The target is a plasmid stabilization protein from an unclassified Devosia.

Target sequence: MKVILTEPAEADLEDIADFIAQDNAARAESFVAEIIERCLSLGEAPERHVVYARVLHQDIRRCPYGAYLIFYAVEGDNVEITRVIHGARDYARIFFPEED

Starting nanobody, numbered sequentially along the chain: QVQLVESGGGLVQAGGSLRLSCAASGRTDGIAISGWFRQAPGKEREFVAVVFWSDGSTDYAHSVKGRFTISRDNAKNTVYLQMNSLKPEDTAVYYCAVNRALGGGRTRAYWGQGTQVTVSS

Backbone model:
Amino acid sequence: MKVILTEPAEADLEDIADFIAQDNAARAESFVAEIIERCLSLGEAPERHVVYARVLHQDIRRCPYGAYLIFYAVEGDNVEITRVIHGARDYARIFFPEED
Amino acid sequence: QVQLVESGGGLVQAGGSLRLSCAASGRTDGIAISGWFRQAPGKEREFVAVVFWSDGSTDYAHSVKGRFTISRDNAKNTVYLQMNSLKPEDTAVYYCAVNRALGGGRTRAYWGQGTQVTVSS
């Protein structure tokens, strides 16, 4: 299947790169490339990872990569990467936001 | 609406154990993730543990891994945090939170009011 990075996922990858680059610019570049390769691998047997949530009859799945989680869905003939988050750092911001 | 009620907090000696509970009521269909967070005085709220309801998988902050266990009872809509080998550094208000799917790709977070855990000496 074709793998597509959504705009939120691309922004997530930029944020990850910026965070790592504060200490190691070369590692920031190599790590983002590793995550992209993991995302591309989801084009093969994309239903192998657990469903995180079901929204509008669509299963949102998560794929771990180290301390990061890749969230994606199968949409028609495509795998869409919806978010890439650092678990411990990002759980509150992404899944448990506070609004006033 | 989801209401969350934490319980099980209190005063305990270092090395001791406590079990926190978080009971969800109201519109509990669609809960996808439950979590525990804590906030010590003068500090930012920090992540402690999460559990994913679909498969029961979990994740923990490094500072609590091996000592704390998050679990769930789907029939009771309740999430637990078993805290063992407690340290004074674990002293905080512990908050339960859930992420509920609403449809249309939307989700909403709900937070409990918190329960105090105090670990002495």

None of these binders was made or tested, and all structures and binding effects are computed predictions.

In trial 1, the A97I variant of the starting nanobody was a weaker predicted binder. Binder A97, in CDR3, had packed against target F96, whereas the variant could not be placed reliably on the target. A branched isoleucine may have needed more room than the site offered.

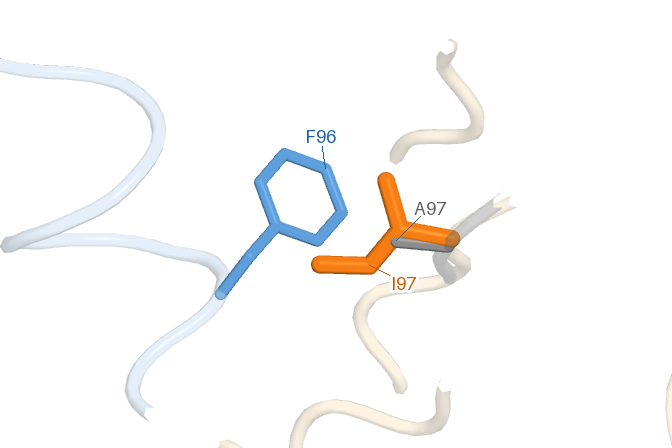
A97I near target F96, overlaid on the starting pose, with the old side chain gray, the new one orange and target residues blue. These views use one predicted model apiece and draw its polar contacts as dashes; some don't hold up in repeat predictions, and the text doesn't count them.

Owing to A97W in trial 2, the modelled complex weakened, and its pose was uncertain. Tryptophan can stack with a phenylalanine, but target F96 was already surrounded by binder I33, F37, V50 and W111, among others. Crowding plausibly explained both substitutions of this alanine.

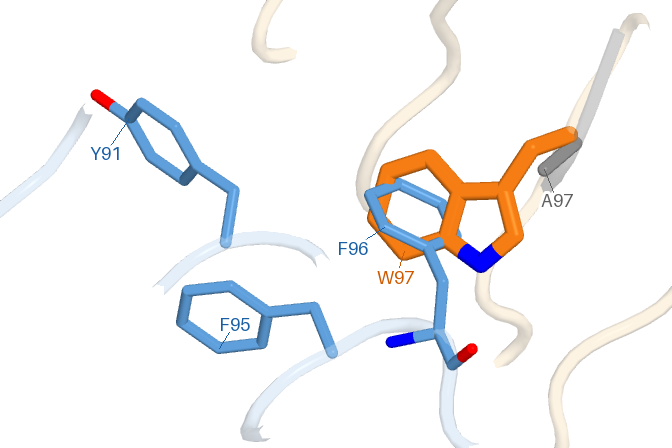
A97W overlaid on the starting pose, with target Y91, F95 and F96.

With D55I+D59L+N99I+G104W in trial 3, predicted binding suffered. In CDR2, binder D55 had formed a salt bridge with target R62, and binder D59 a hydrogen bond with target Y91. In CDR3, N99 had hydrogen-bonded to target Y52 and the backbone of target F95, while G104 had no stable contact. Hydrophobic side chains cannot supply those polar bonds, but with four changes and no dependable pose, none could be blamed individually.

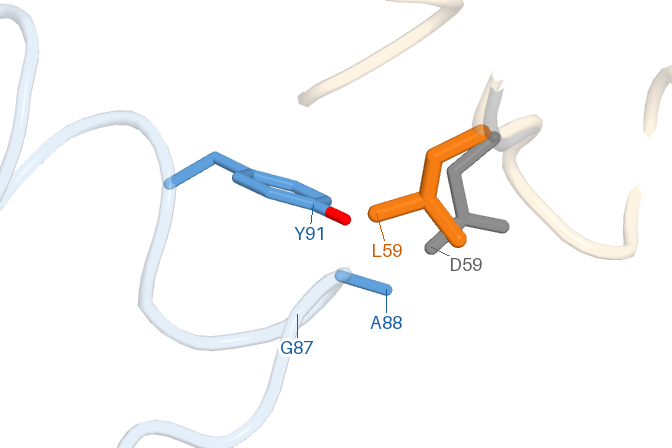
D59L overlaid on the starting pose, with target G87, A88 and Y91.

Introducing F52V+S57A+D59T+A97I in trial 4 lowered the predicted affinity and left the pose unresolved. Binder F52, in CDR2, had rested against target Y52, R62 and Y91, and valine offers much less surface. Alanine lacked the hydroxyl with which binder S57 had bonded to target R62, and threonine might not reach target Y91 as D59 had. A97I was already unfavorable alone, so the cost of the others remained unknown.

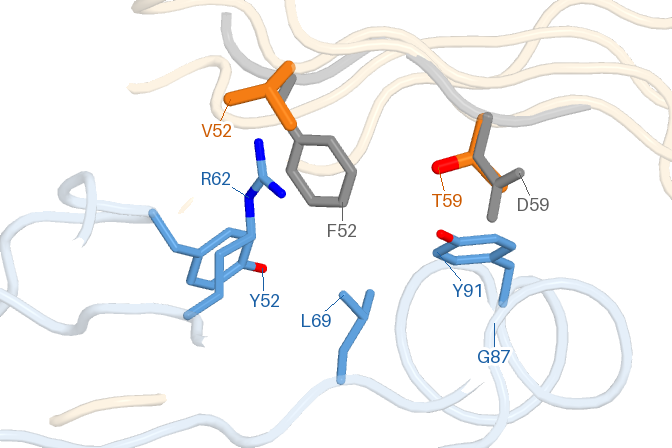
F52V and D59T overlaid on the starting pose, with target Y52, R62, L69, G87 and Y91.

Per the model, N99M in trial 5 moved binding downward, with no trustworthy pose. The binder's asparagine had both packed against target F95 and F96 and made two hydrogen bonds. Methionine could offer packing but no amide, suggesting that polar chemistry mattered even among these aromatic rings.

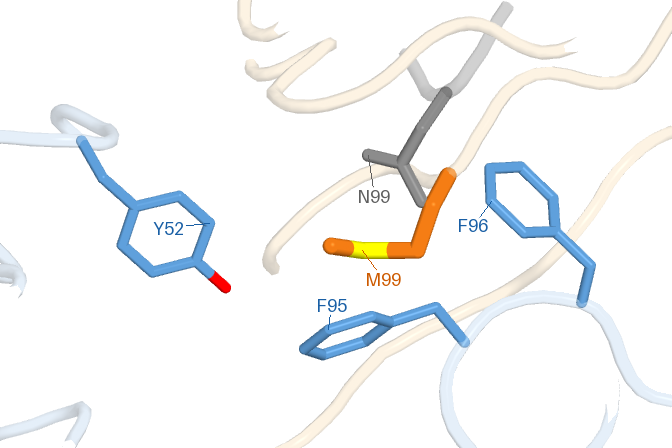
N99M with target Y52, F95 and F96.

In trial 6, the D55G+S57I+D59L+G104V variant was a weaker predicted binder and could not be positioned with confidence. It stripped CDR2 of both polar partners of target R62 and of the carboxylate bonded to target Y91. That loss was a plausible cause, although the valine in CDR3 could also have contributed.

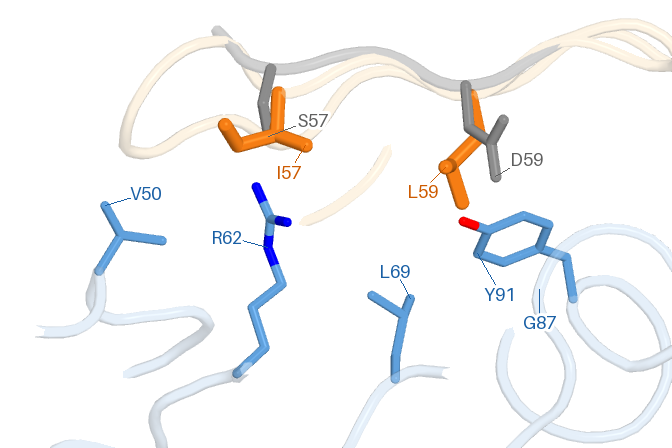
D59L and S57I overlaid on the starting pose, with target V50, R62, L69, G87 and Y91.

Owing to A101P in trial 7, the modelled complex strengthened greatly, and this variant became the current lead. Binder A101, in CDR3, had made no lasting contact, whereas proline packed against target Y52 and A53 on a strand. Farther along the loop, the backbone of binder G105 gained a hydrogen bond to target R83, and binder T107 settled against target F95 and P97. Binder N99 lost its bond to the target F95 backbone. Proline restricts backbone rotation, so it may have held CDR3 in a shape that suited the target.

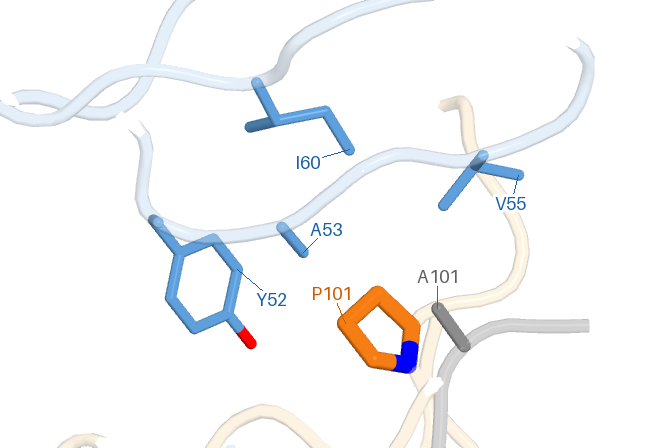
A101P with target Y52, A53, V55 and I60, the old binder overlaid on the new pose.

When A97W was applied to the current lead in trial 8, predicted binding suffered severely. The alanine's contact with target F96 again gave way to an uncertain pose. The proline had apparently created no room for a large ring here.

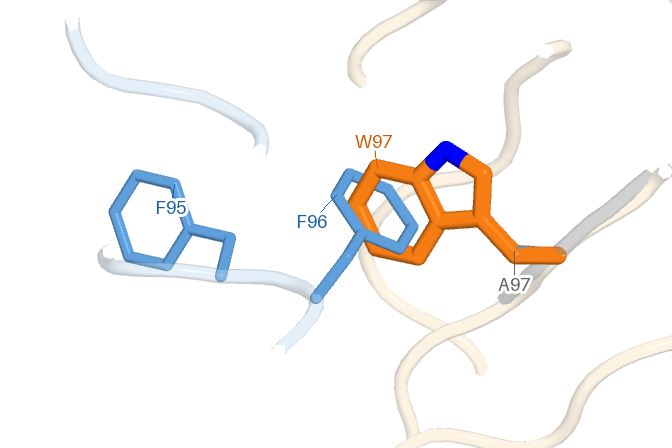
A97W overlaid on the current lead's pose, with target F95 and F96.

Introducing A32G in trial 9 lowered the predicted affinity. Binder A32, in CDR1, had packed against target Y52, but glycine only grazed target Y52 and A53. The bond from binder G105 to target R83 also disappeared, as did the packing of binder A109 against target P97. One methyl group may thus have helped to seat the neighboring loop as well.

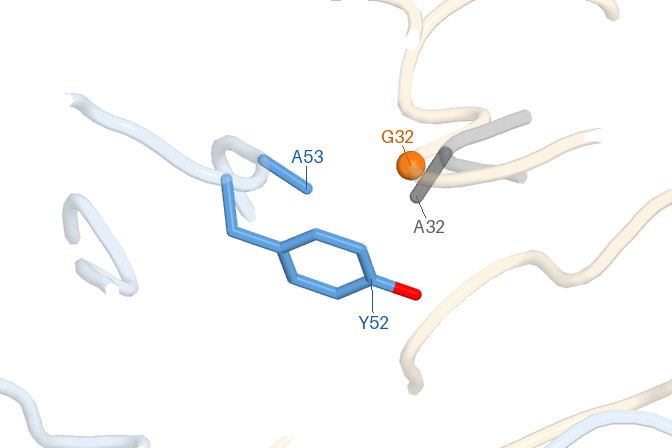
A32G with target Y52 and A53.

Per the model, I33Y+D59I+N99M+A109L in trial 10 moved binding sharply downward, leaving no reliable pose. Binder I33, in CDR1, had touched target Y52, F95 and F96, and binder A109, in CDR3, had touched target F96 and P97. Larger residues may have crowded this patch, while the other two substitutions removed hydrogen-bonding partners of target Y91 and Y52. Their effects could not be separated.

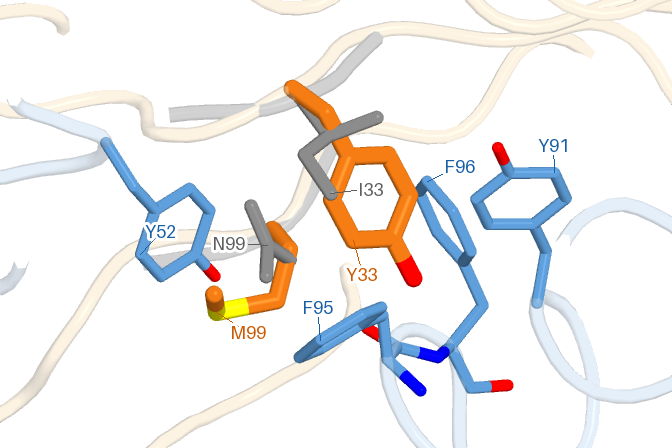
I33Y and N99M overlaid on the current lead's pose, with target Y52, Y91, F95 and F96.

In trial 11, the I33V+S54F+N99T+R108Q variant was a much weaker predicted binder. In CDR2, phenylalanine traded the hydrogen bond from binder S54 to the target V51 backbone for packing along target V51 through R54. Binder V33, however, retained only target Y52, and binder T99 only target F95. Binder T107 and A109 lost packing too, and position 108 made no regular contact before or after. The added surface seemingly could not offset the looser hold around target F95, F96 and P97.

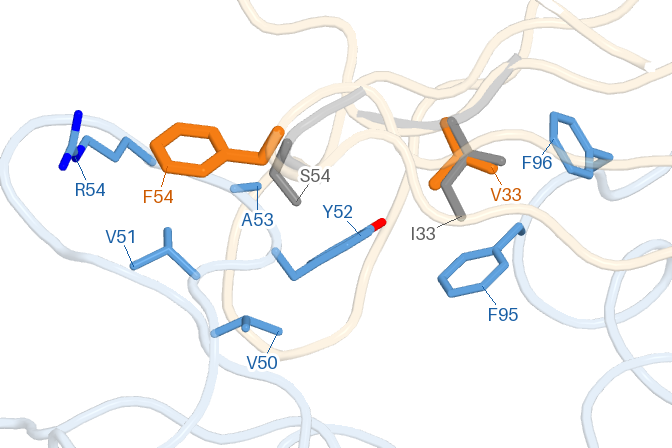
S54F and I33V with target V50, V51, Y52, A53, R54, F95 and F96.

Owing to T107H in trial 12, the modelled complex strengthened, and the substitution joined A101P in the current lead. The CDR3 threonine had packed against target F95 and P97. Histidine kept the first contact and added a hydrogen bond to target Y52, which probably outweighed losing the second and the packing of binder N99 on target F95. A polar ring is well suited to lying against one aromatic residue while bonding to another's hydroxyl.

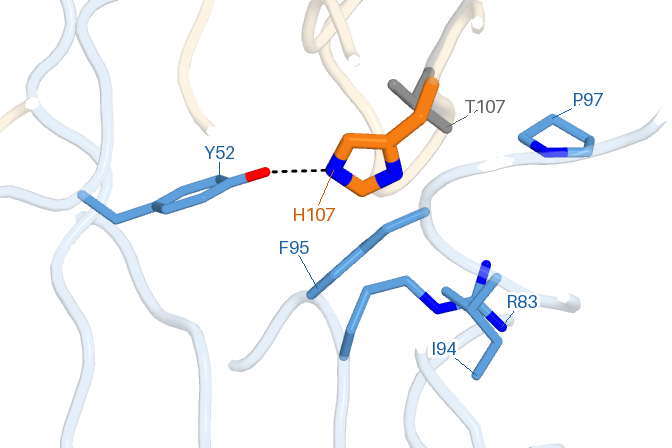
T107H with target Y52, R83, I94, F95 and P97.

With D55P in trial 13, predicted binding suffered heavily, and the pose became doubtful. Proline could not replace the salt bridge from binder D55 to target R62, and it may also have distorted CDR2. Lost charge was the common thread with the earlier variants carrying isoleucine or glycine here.

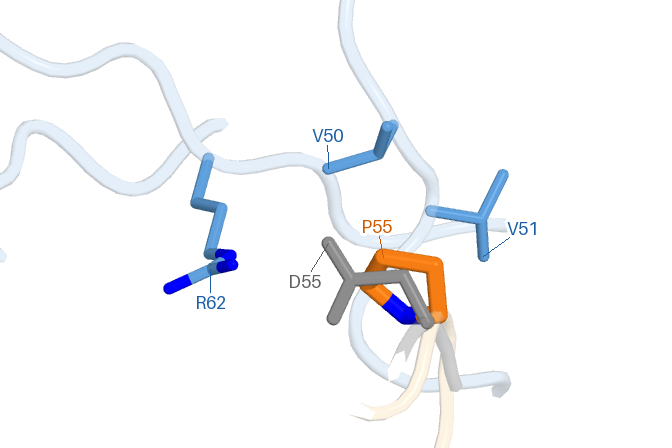
D55P with target V50, V51 and R62.

Introducing H107S in trial 14 lowered the predicted affinity. Serine, probably too short, kept neither of the histidine's contacts with target Y52 and F95. Binder N99 shifted its bonding and packing from target Y52 and F96 to target F95, and binder G105 released target R83. New packing between binder I33 and target Y91 evidently did not compensate.

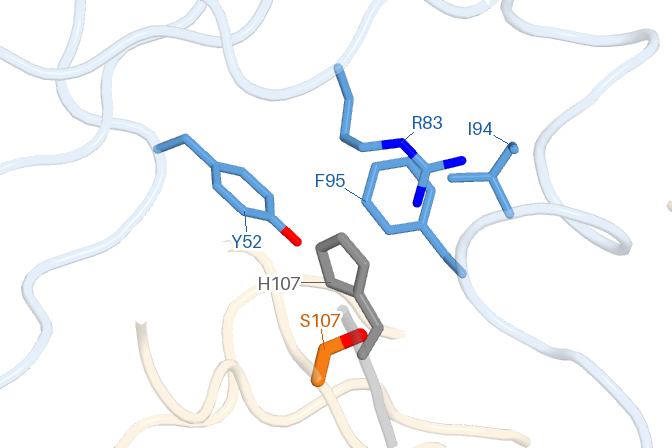
H107S with target Y52, R83, I94 and F95.

Per the model, F52Y+S54R+G103P+Y110F in trial 15 moved binding upward, and all four entered the current lead. The binder's new Y52 kept the ring contacts with target Y52 and R62, while adding packing and a hydrogen bond with target Y91. Binder R54 packed against target V51 in place of the serine's hydrogen bond. In CDR3, G103 had only brushed target V55, whereas proline packed against target V55 and L56. Binder position 110 had no persistent contact either way. The added hydroxyl and proline were plausible contributors, but neither was tried alone.

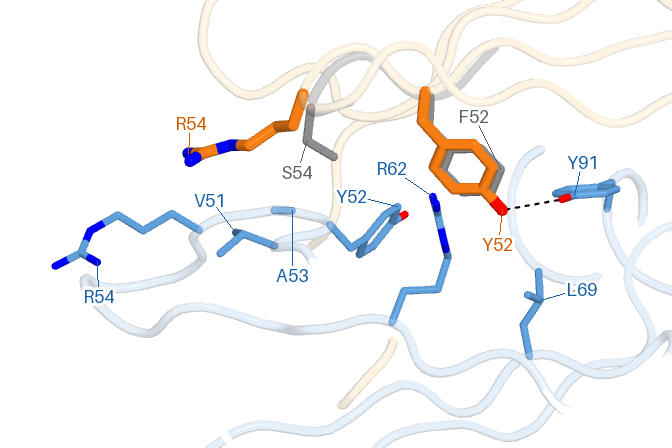
F52Y and S54R with target V51, Y52, A53, R54, R62, L69 and Y91.

In trial 16, the S57D variant was predicted to bind about as well as the current lead, and it was not retained. The hydrogen bond from binder S57 to target R62 became a salt bridge. Because binder D55 already paired with that arginine, a second carboxylate may have added little beyond its cost of shedding water.

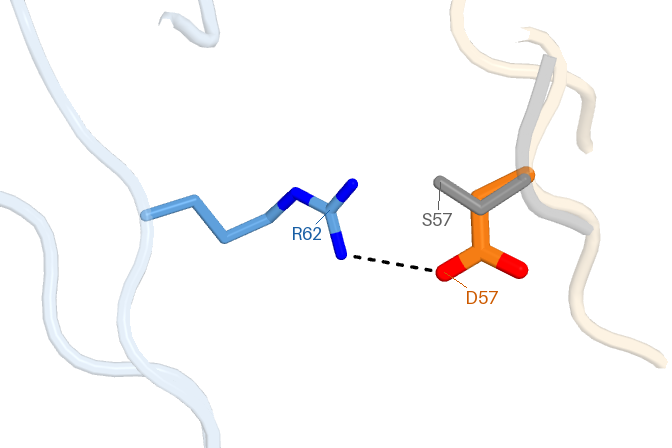
S57D with target R62.

The best design carried F52Y+S54R+A101P+G103P+T107H+Y110F. It was predicted to bind far better than the starting nanobody, with a confidently modelled interface.

Final sequence: QVQLVESGGGLVQAGGSLRLSCAASGRTDGIAISGWFRQAPGKEREFVAVVYWRDGSTDYAHSVKGRFTISRDNAKNTVYLQMNSLKPEDTAVYYCAVNRPLPGGRHRAFWGQGTQVTVSS

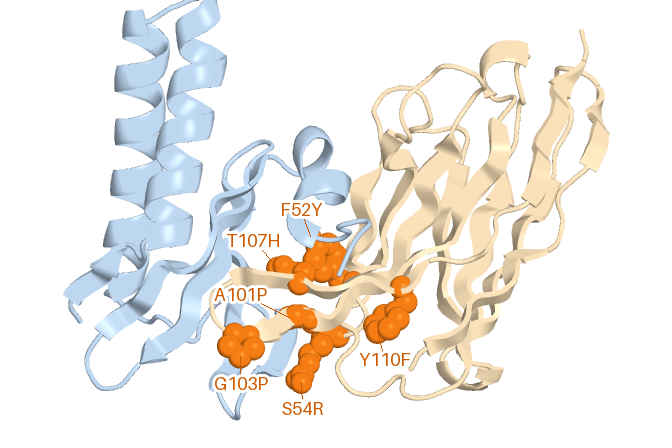
The final complex, with the target pale blue, the binder pale orange and side chains that differ from the start as orange spheres.

Overall, the predictions favored a close fit around the target's aromatic Y52, Y91, F95 and F96. Binder A32, I33 and a small A97 supplied nonpolar packing, supported by framework F37, F47 and W111, while framework R45 paired with target E98. Polar partners completed the fit: binder D55 and S57 for target R62, binder D59 and Y52 for target Y91, and binder N99 and H107 for target Y52. Proline at binder position 101 gave the clearest predicted gain, whereas the changes at 52, 54, 103 and 110 were supported only as a group. The predictions argued against enlarging binder A97, shrinking A32 or H107, and replacing D55 or N99 with nonpolar residues.